User: What is the target, and where does the binder sit?

Model: It is a bacterial protein containing a calcium/calmodulin-dependent protein kinase II association domain. The site spans a short helical stretch, several proline-rich loops and parts of the neighbouring strands.

User: Here is the target: MSARSASLSIVFVLSTVLSACATTTTDDNVAKEQVAAATRAWIDAMSSHNQEQVLALYDPEAVLWGTTSPTIRDNPESVREYFNFLRTAPPYYKGILGEQRIRVHDDMAINTGTYTFVGPAVDAAGKPVSRPARFSFVYRYRNGRWLIVDHHSSAVPAPAAPTK

And the starting minibinder, 78 residues with two main helices: SNLEGMTEEELFENMMRAYLADIEEVRRKYEEKMRAAGGDGGERAALLKEFAEDLKDLFKFYMQLYQMDLARLRAMQQ

Predicted starting complex, target first:
Amino acid sequence: MSARSASLSIVFVLSTVLSACATTTTDDNVAKEQVAAATRAWIDAMSSHNQEQVLALYDPEAVLWGTTSPTIRDNPESVREYFNFLRTAPPYYKGILGEQRIRVHDDMAINTGTYTFVGPAVDAAGKPVSRPARFSFVYRYRNGRWLIVDHHSSAVPAPAAPTK
Amino acid sequence: SNLEGMTEEELFENMMRAYLADIEEVRRKYEEKMRAAGGDGGERAALLKEFAEDLKDLFKFYMQLYQMDLARLRAMQQ
Repeated sequence: MSARSASLSIVFVLSTVLSACATTTTDDNVAKEQVAAATRAWIDAMSSHNQEQVLALYDPEAVLWGTTSPTIRDNPESVREYFNFLRTAPPYYKGILGEQRIRVHDDMAINTGTYTFVGPAVDAAGKPVSRPARFSFVYRYRNGRWLIVDHHSSAVPAPAAPTK
Repeated sequence: SNLEGMTEEELFENMMRAYLADIEEVRRKYEEKMRAAGGDGGERAALLKEFAEDLKDLFKFYMQLYQMDLARLRAMQQ
């Protein structure tokens, strides 16, 4: 067997592996960008107080445990009820998106991060009161869209009192 | 969080002020809707039910936020 035949086989195999890796990386990066956009759409819909736009981001099978909800919401009517406050929230009540860590596996994705809700009360300087919160959004890709299938949100614990 | 430096009285007064302003805005919106409905008894009854539900949801929203803010403020003072 000639050394030339063995060398050509090695090069061919290496090229095939590199192509597969590059393709996989590109697909994951596109999915991460799409999931980030879906999370921004949630913040934008919530901050515009558009209840129907918020609900459209949830899969019919979605489970929600919102920041202020003492109970799990595991059906469309219960999820709708959680967002009823958007009909009456003042215009300046909004969410501000913070950190995000997006992980994608096939048709599922998890965005773990923070957001801050501001208002409606203001402090002594007239600045809206800030409420930092932590989230996990679980998405599933269906029919060309990333829809929320699970959403958990909790308040960030109060910082420890300063030492003397 | 910008709760640091507020007193509990200031938090309550600021939250109450915002709540009362939102009640007035909800009342104004439903007065306009009721006027547009004219004398239609079915539409008027549906609007009254919706108004009551909005006020209940508004109270729950403000109470939950107040309780969260108050608990956070007290924890910062411990």

Model: Every structure and outcome here is computed, with no measurement behind it. Replacements are always in the binder, and each mutant is compared with the template, the best design so far.

User: Suppose Asp22Asn, Glu53Gln and Met76Leu were present. Would this be a poorer binder?

Model: No, it is predicted to be better, and it becomes the template. In the first helix, Asp22 rests on target Pro90, whereas Asn22 hydrogen-bonds to the backbone of target Thr88, plausibly because an amide can donate a hydrogen bond. In the second, Gln53 grazes target Arg87, and Leu76 covers target Ala158 as well as Pro159. None earns the credit alone.

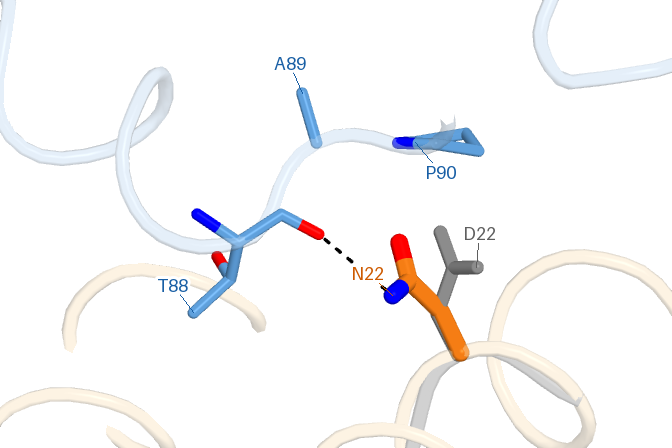
Asp22Asn beside Thr88, Ala89 and Pro90, with the old side chain gray, the new one orange and target residues blue. Here and below, any dashes link polar atoms that lie close in one sampled model; the text goes by what most predictions agree on, which may be fewer bonds.

User: Do Glu25Arg and Leu58Asn strengthen or weaken the complex?

Model: They strengthen it in the prediction, and both carry forward. Glu25 has no lasting contact, but Arg25 hydrogen-bonds to the target backbone at Thr88 and Ala89 and lies against Pro91. Asn58 turns a marginal touch on target Thr88 into packing and a hydrogen bond. This edge of the site seems to welcome donors.

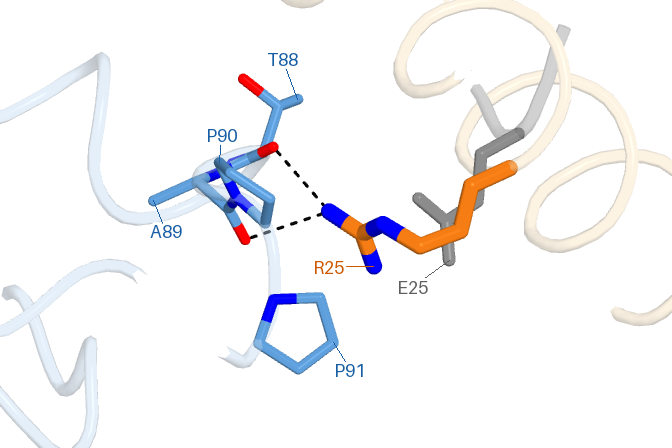
Glu25Arg beside target Thr88, Ala89, Pro90 and Pro91.

User: How would binding shift with Lys29Ser, Asp57Gly and Phe61Leu?

Model: It would likely weaken greatly. Ser29 loses the hydrogen bond to target Arg87's backbone, and Gly57 gives up target Asn84 and a salt bridge to Arg87. Phe61 spans target Phe85, Tyr93 and Pro120, while the smaller Leu61 reaches only Phe85. Binder Glu50 picks up Arg87, apparently without compensating.

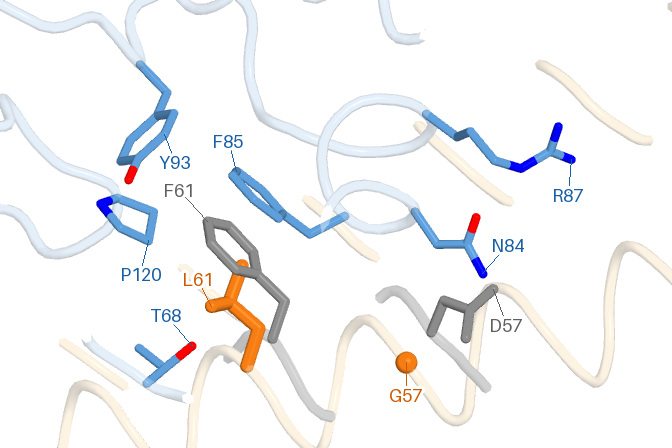
Phe61Leu and Asp57Gly among target Asn84, Phe85, Arg87, Tyr93 and Pro120.

User: Would Arg25Lys, Asn58Asp and Gln78Leu make a poorer binder?

Model: Yes, a far poorer one by prediction. Lys25 keeps the charge but loses both backbone hydrogen bonds, suggesting that arginine's broad guanidinium group matters. Asp58 still hydrogen-bonds to target Thr88 but no longer packs against it. Either residue at the binder's tip merely brushes target Ala161.

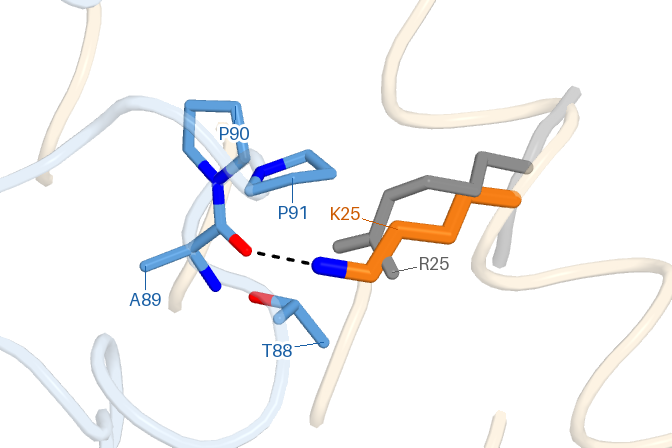
Arg25Lys beside target Thr88, Ala89, Pro90 and Pro91.

User: Do Met15Arg and Leu65Thr strengthen or weaken the complex?

Model: They are predicted to weaken it severely, leaving no reliable binding arrangement. In the template, Met15 lies on target Ala121, and Leu65 on target Pro120 and Arg131. A charge and a small polar group may suit these greasy contacts poorly.

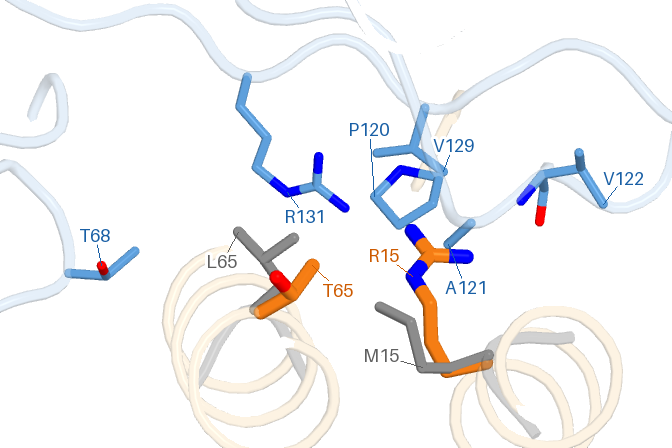
Leu65Thr and Met15Arg overlaid on the template's pose, near target Pro120, Ala121 and Arg131.

User: How would binding shift with Leu3Phe, Arg25Glu and Asp57Pro?

Model: It would probably weaken. Phe3 sits more loosely on target Val129, and Glu25 forfeits arginine's contacts. Pro57 still touches target Asn84, but the hydrogen bond to it and the salt bridge to target Arg87 disappear. Proline may also strain the helix.

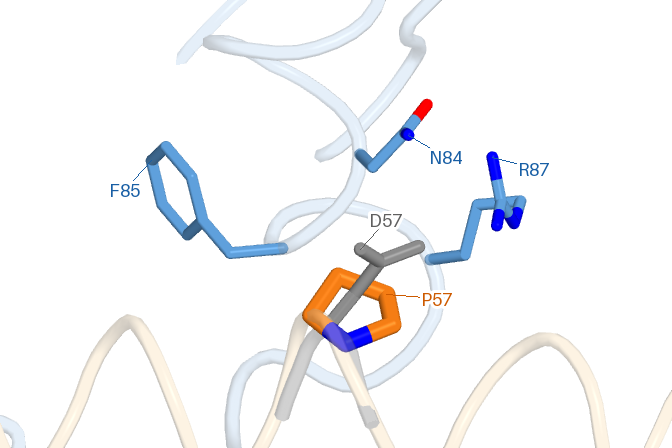
Asp57Pro beside target Asn84, Phe85 and Arg87.

User: Suppose Phe61Leu, Asp69Asn and Gln78Leu were present. Would binding suffer?

Model: Yes, heavily in the prediction, which cannot place the binder with confidence. The mutant removes the ring at 61 and the charge that pairs Asp69 with target Arg131. Those look likelier causes than position 78, which hardly meets the target.

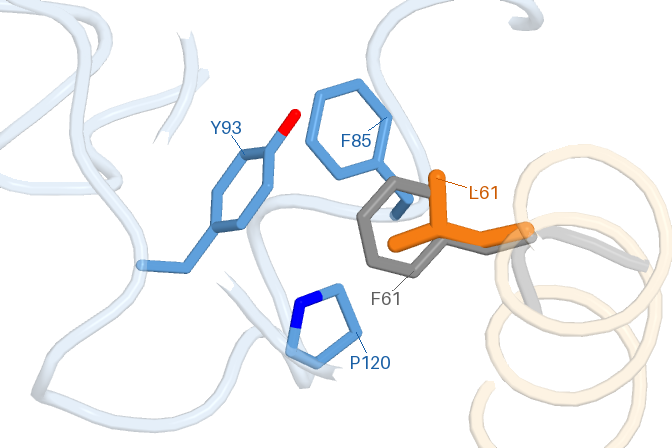
Phe61Leu overlaid on the template's pose, with target Phe85, Tyr93 and Pro120.

User: Do Asp54Glu, Asp57Glu and Lys60Glu strengthen or weaken the complex?

Model: They weaken the modelled complex. Glu54 touches target Arg87 without the old salt bridge, while Glu57 keeps its bridge but loses target Asn84, so aspartate's shorter reach may fit better. Glu60 loses the pairing with target Glu81, although it also removes a positive charge near target Arg73.

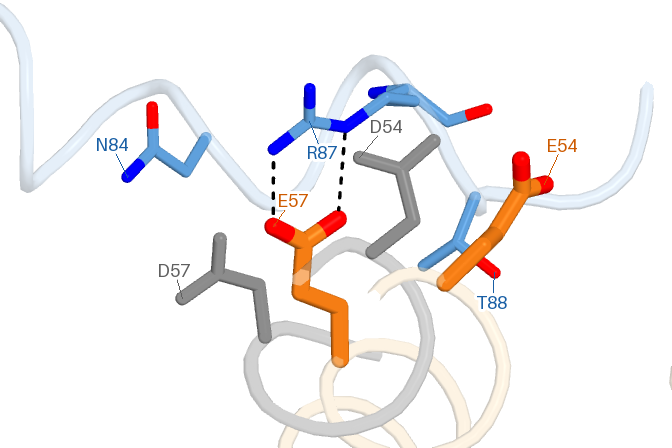
Asp57Glu and Asp54Glu beside target Asn84, Arg87 and Thr88.

User: How would binding shift with Asn58Phe and Leu65Gly?

Model: It would likely weaken. Phe58 leans on target Thr88 but cannot hydrogen-bond to it. Gly65 makes a backbone hydrogen bond to target Arg131, yet has no side chain to cover that residue or target Pro120.

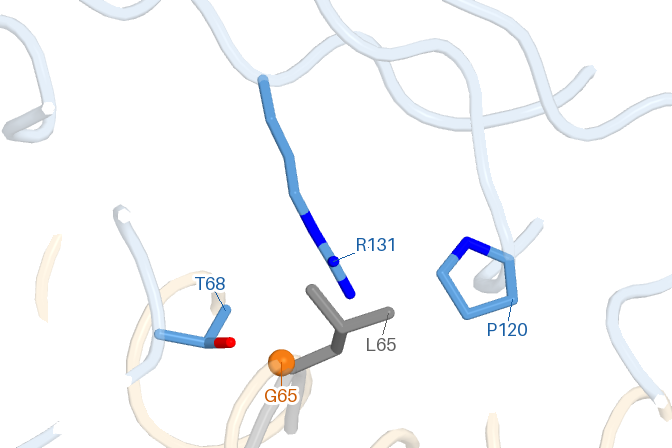
Leu65Gly near target Thr68, Pro120 and Arg131.

User: Would Asn22Asp, Arg25Glu and Met68Gln make a poorer binder?

Model: Yes, it is predicted to be much poorer, with no dependable docking position. Two donors facing the target backbone around Thr88 revert to acids, and Met68, which lies on target Thr67 and Thr68, turns polar. The starting design docks with both acids, so they are probably not the whole explanation.

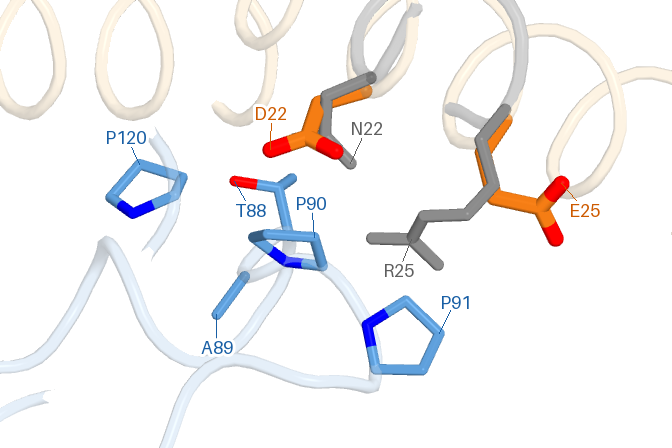
Asn22Asp and Arg25Glu overlaid on the template's pose, beside target Thr88 through Pro91.

User: Do Asn2Gln, Leu20Glu and Leu65Ile strengthen or weaken the complex?

Model: They strengthen the predicted complex, and this mutant becomes the template. Gln2 keeps the backbone hydrogen bonds to target Pro128 and Ser130 but lets go of target Asp123. Position 20 stays off the target, and Ile65 keeps leucine's partners. Binder Gln64 gains a hydrogen bond to target Thr68, while binder Asn14 loses one to target Val122. These mixed changes do not clearly explain the gain.

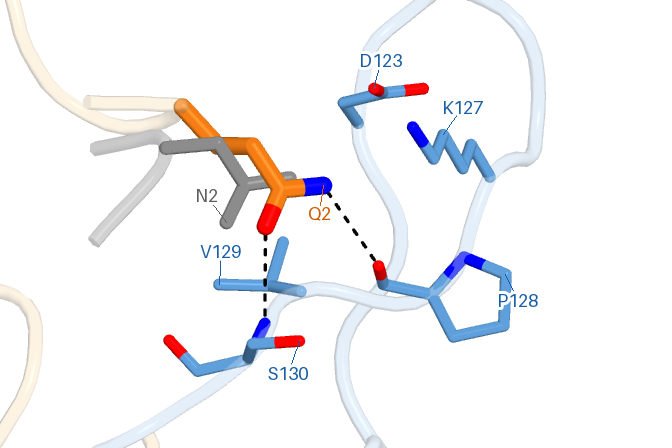
Asn2Gln beside target Asp123, Pro128, Val129 and Ser130.

User: How would binding shift with Ile65Arg and Asp69Glu?

Model: It would probably weaken sharply, and no trustworthy arrangement emerges. Arg65 would put a positive charge beside target Arg131, where isoleucine packs. Glu69 stays acidic, but its extra length might upset the salt bridge to that arginine.

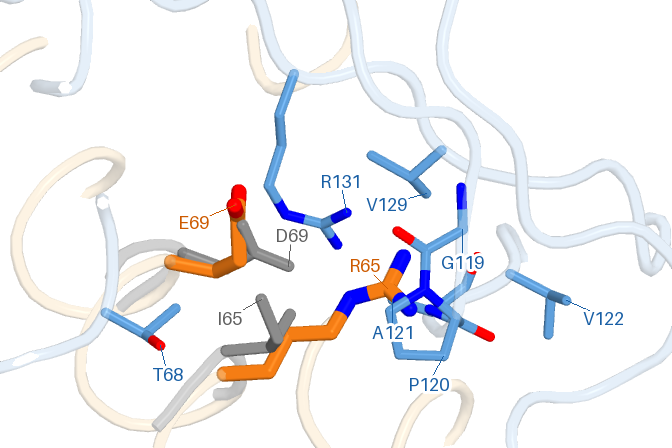
Ile65Arg and Asp69Glu overlaid on the template's pose, near target Pro120 and Arg131.

User: Suppose Tyr62Leu and Leu76Met were present. Would the binder be poorer?

Model: Yes, according to the prediction. Leu62 still meets target Pro120, though an aromatic ring may cover proline better. Met76 only skims target Ala158, Pro159 and Ala161, whereas Leu76 sits against Pro159.

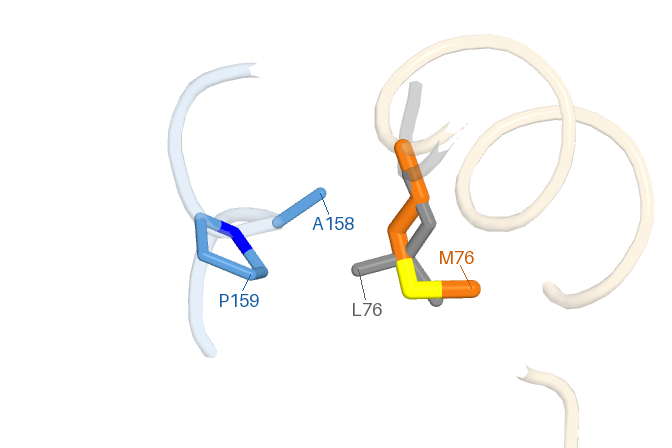
Leu76Met beside target Ala158 and Pro159.

User: Do Met15Tyr, Ala18Met and Tyr62Val strengthen or weaken the complex?

Model: They weaken it greatly in the model. Tyr15 stays on target Ala121, Met18 reaches target Pro120 instead of Val122, and the short Val62 loses Pro120. Added bulk in the first helix apparently does not make up for that loss, and may itself crowd the loop.

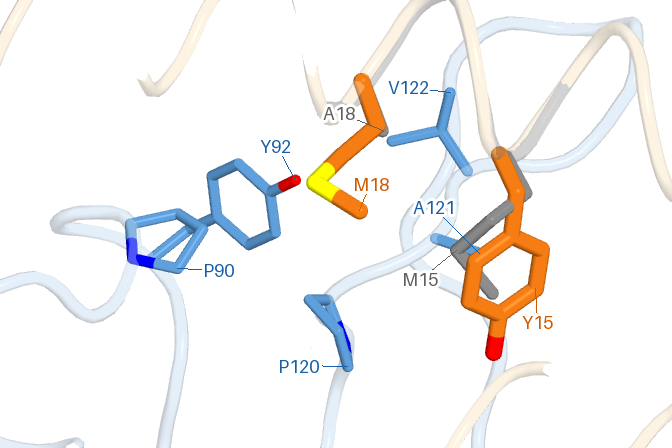
Ala18Met and Met15Tyr near target Pro120, Ala121 and Val122.

User: How would binding shift with Phe61Asp, Ala75Tyr and Leu76Trp?

Model: It would likely weaken a great deal. Asp61 keeps only target Phe85 and brings a charge into a hydrophobic patch, the most plausible cause. Tyr75 lies on target Ala158, and Trp76 on Ala158 and Pro159, without rescuing the mutant.

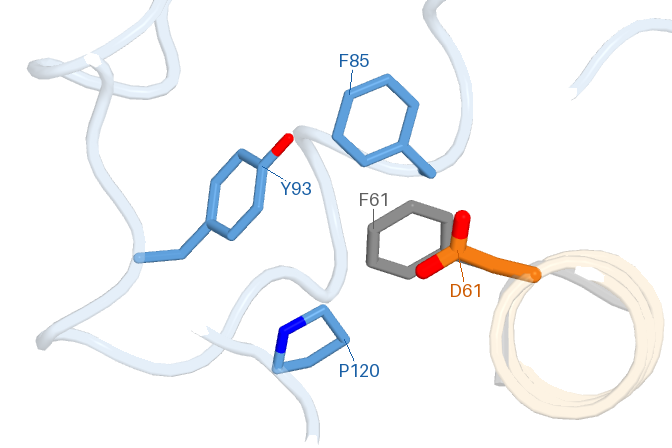
Phe61Asp among target Phe85, Tyr93 and Pro120.

User: Which design is best overall?

Model: The one carrying Asn2Gln, Leu20Glu, Asp22Asn, Glu25Arg, Glu53Gln, Leu58Asn, Leu65Ile and Met76Leu. It is predicted to bind far better than the start, with a confidently modelled interface.

Its sequence is: SQLEGMTEEELFENMMRAYEANIERVRRKYEEKMRAAGGDGGERAALLKEFAQDLKDNFKFYMQIYQMDLARLRALQQ

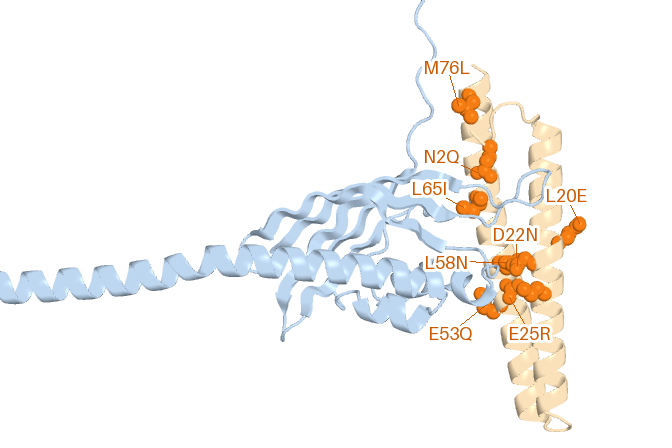
The whole final complex, with the target pale blue, the binder pale orange and side chains that differ from the start as orange spheres.

User: What does this target want from a binder?

Model: Every mutant combines replacements, so the lessons for single positions are inferences. The predictions favor a hydrophobic centre: binder Phe61 across target Phe85, Tyr93 and Pro120, with Tyr62 and isoleucine or leucine at 65 also on Pro120. Binder Met15, Met68 and Leu76 extend that packing.

Around it, they favor hydrogen-bond donors, with binder Asn22, Arg25 and Asn58 addressing target Thr88 and its adjoining backbone. They also favor matched charges: binder Asp54 and Asp57 for target Arg87, Lys60 for target Glu81, and Asp69 for target Arg131.

They argue against shrinking or charging the centre, placing acids at 22, 25 or 58, and putting glycine or proline at 57. Even lysine for arginine or glutamate for aspartate appears risky, since shape and reach seem to count alongside charge.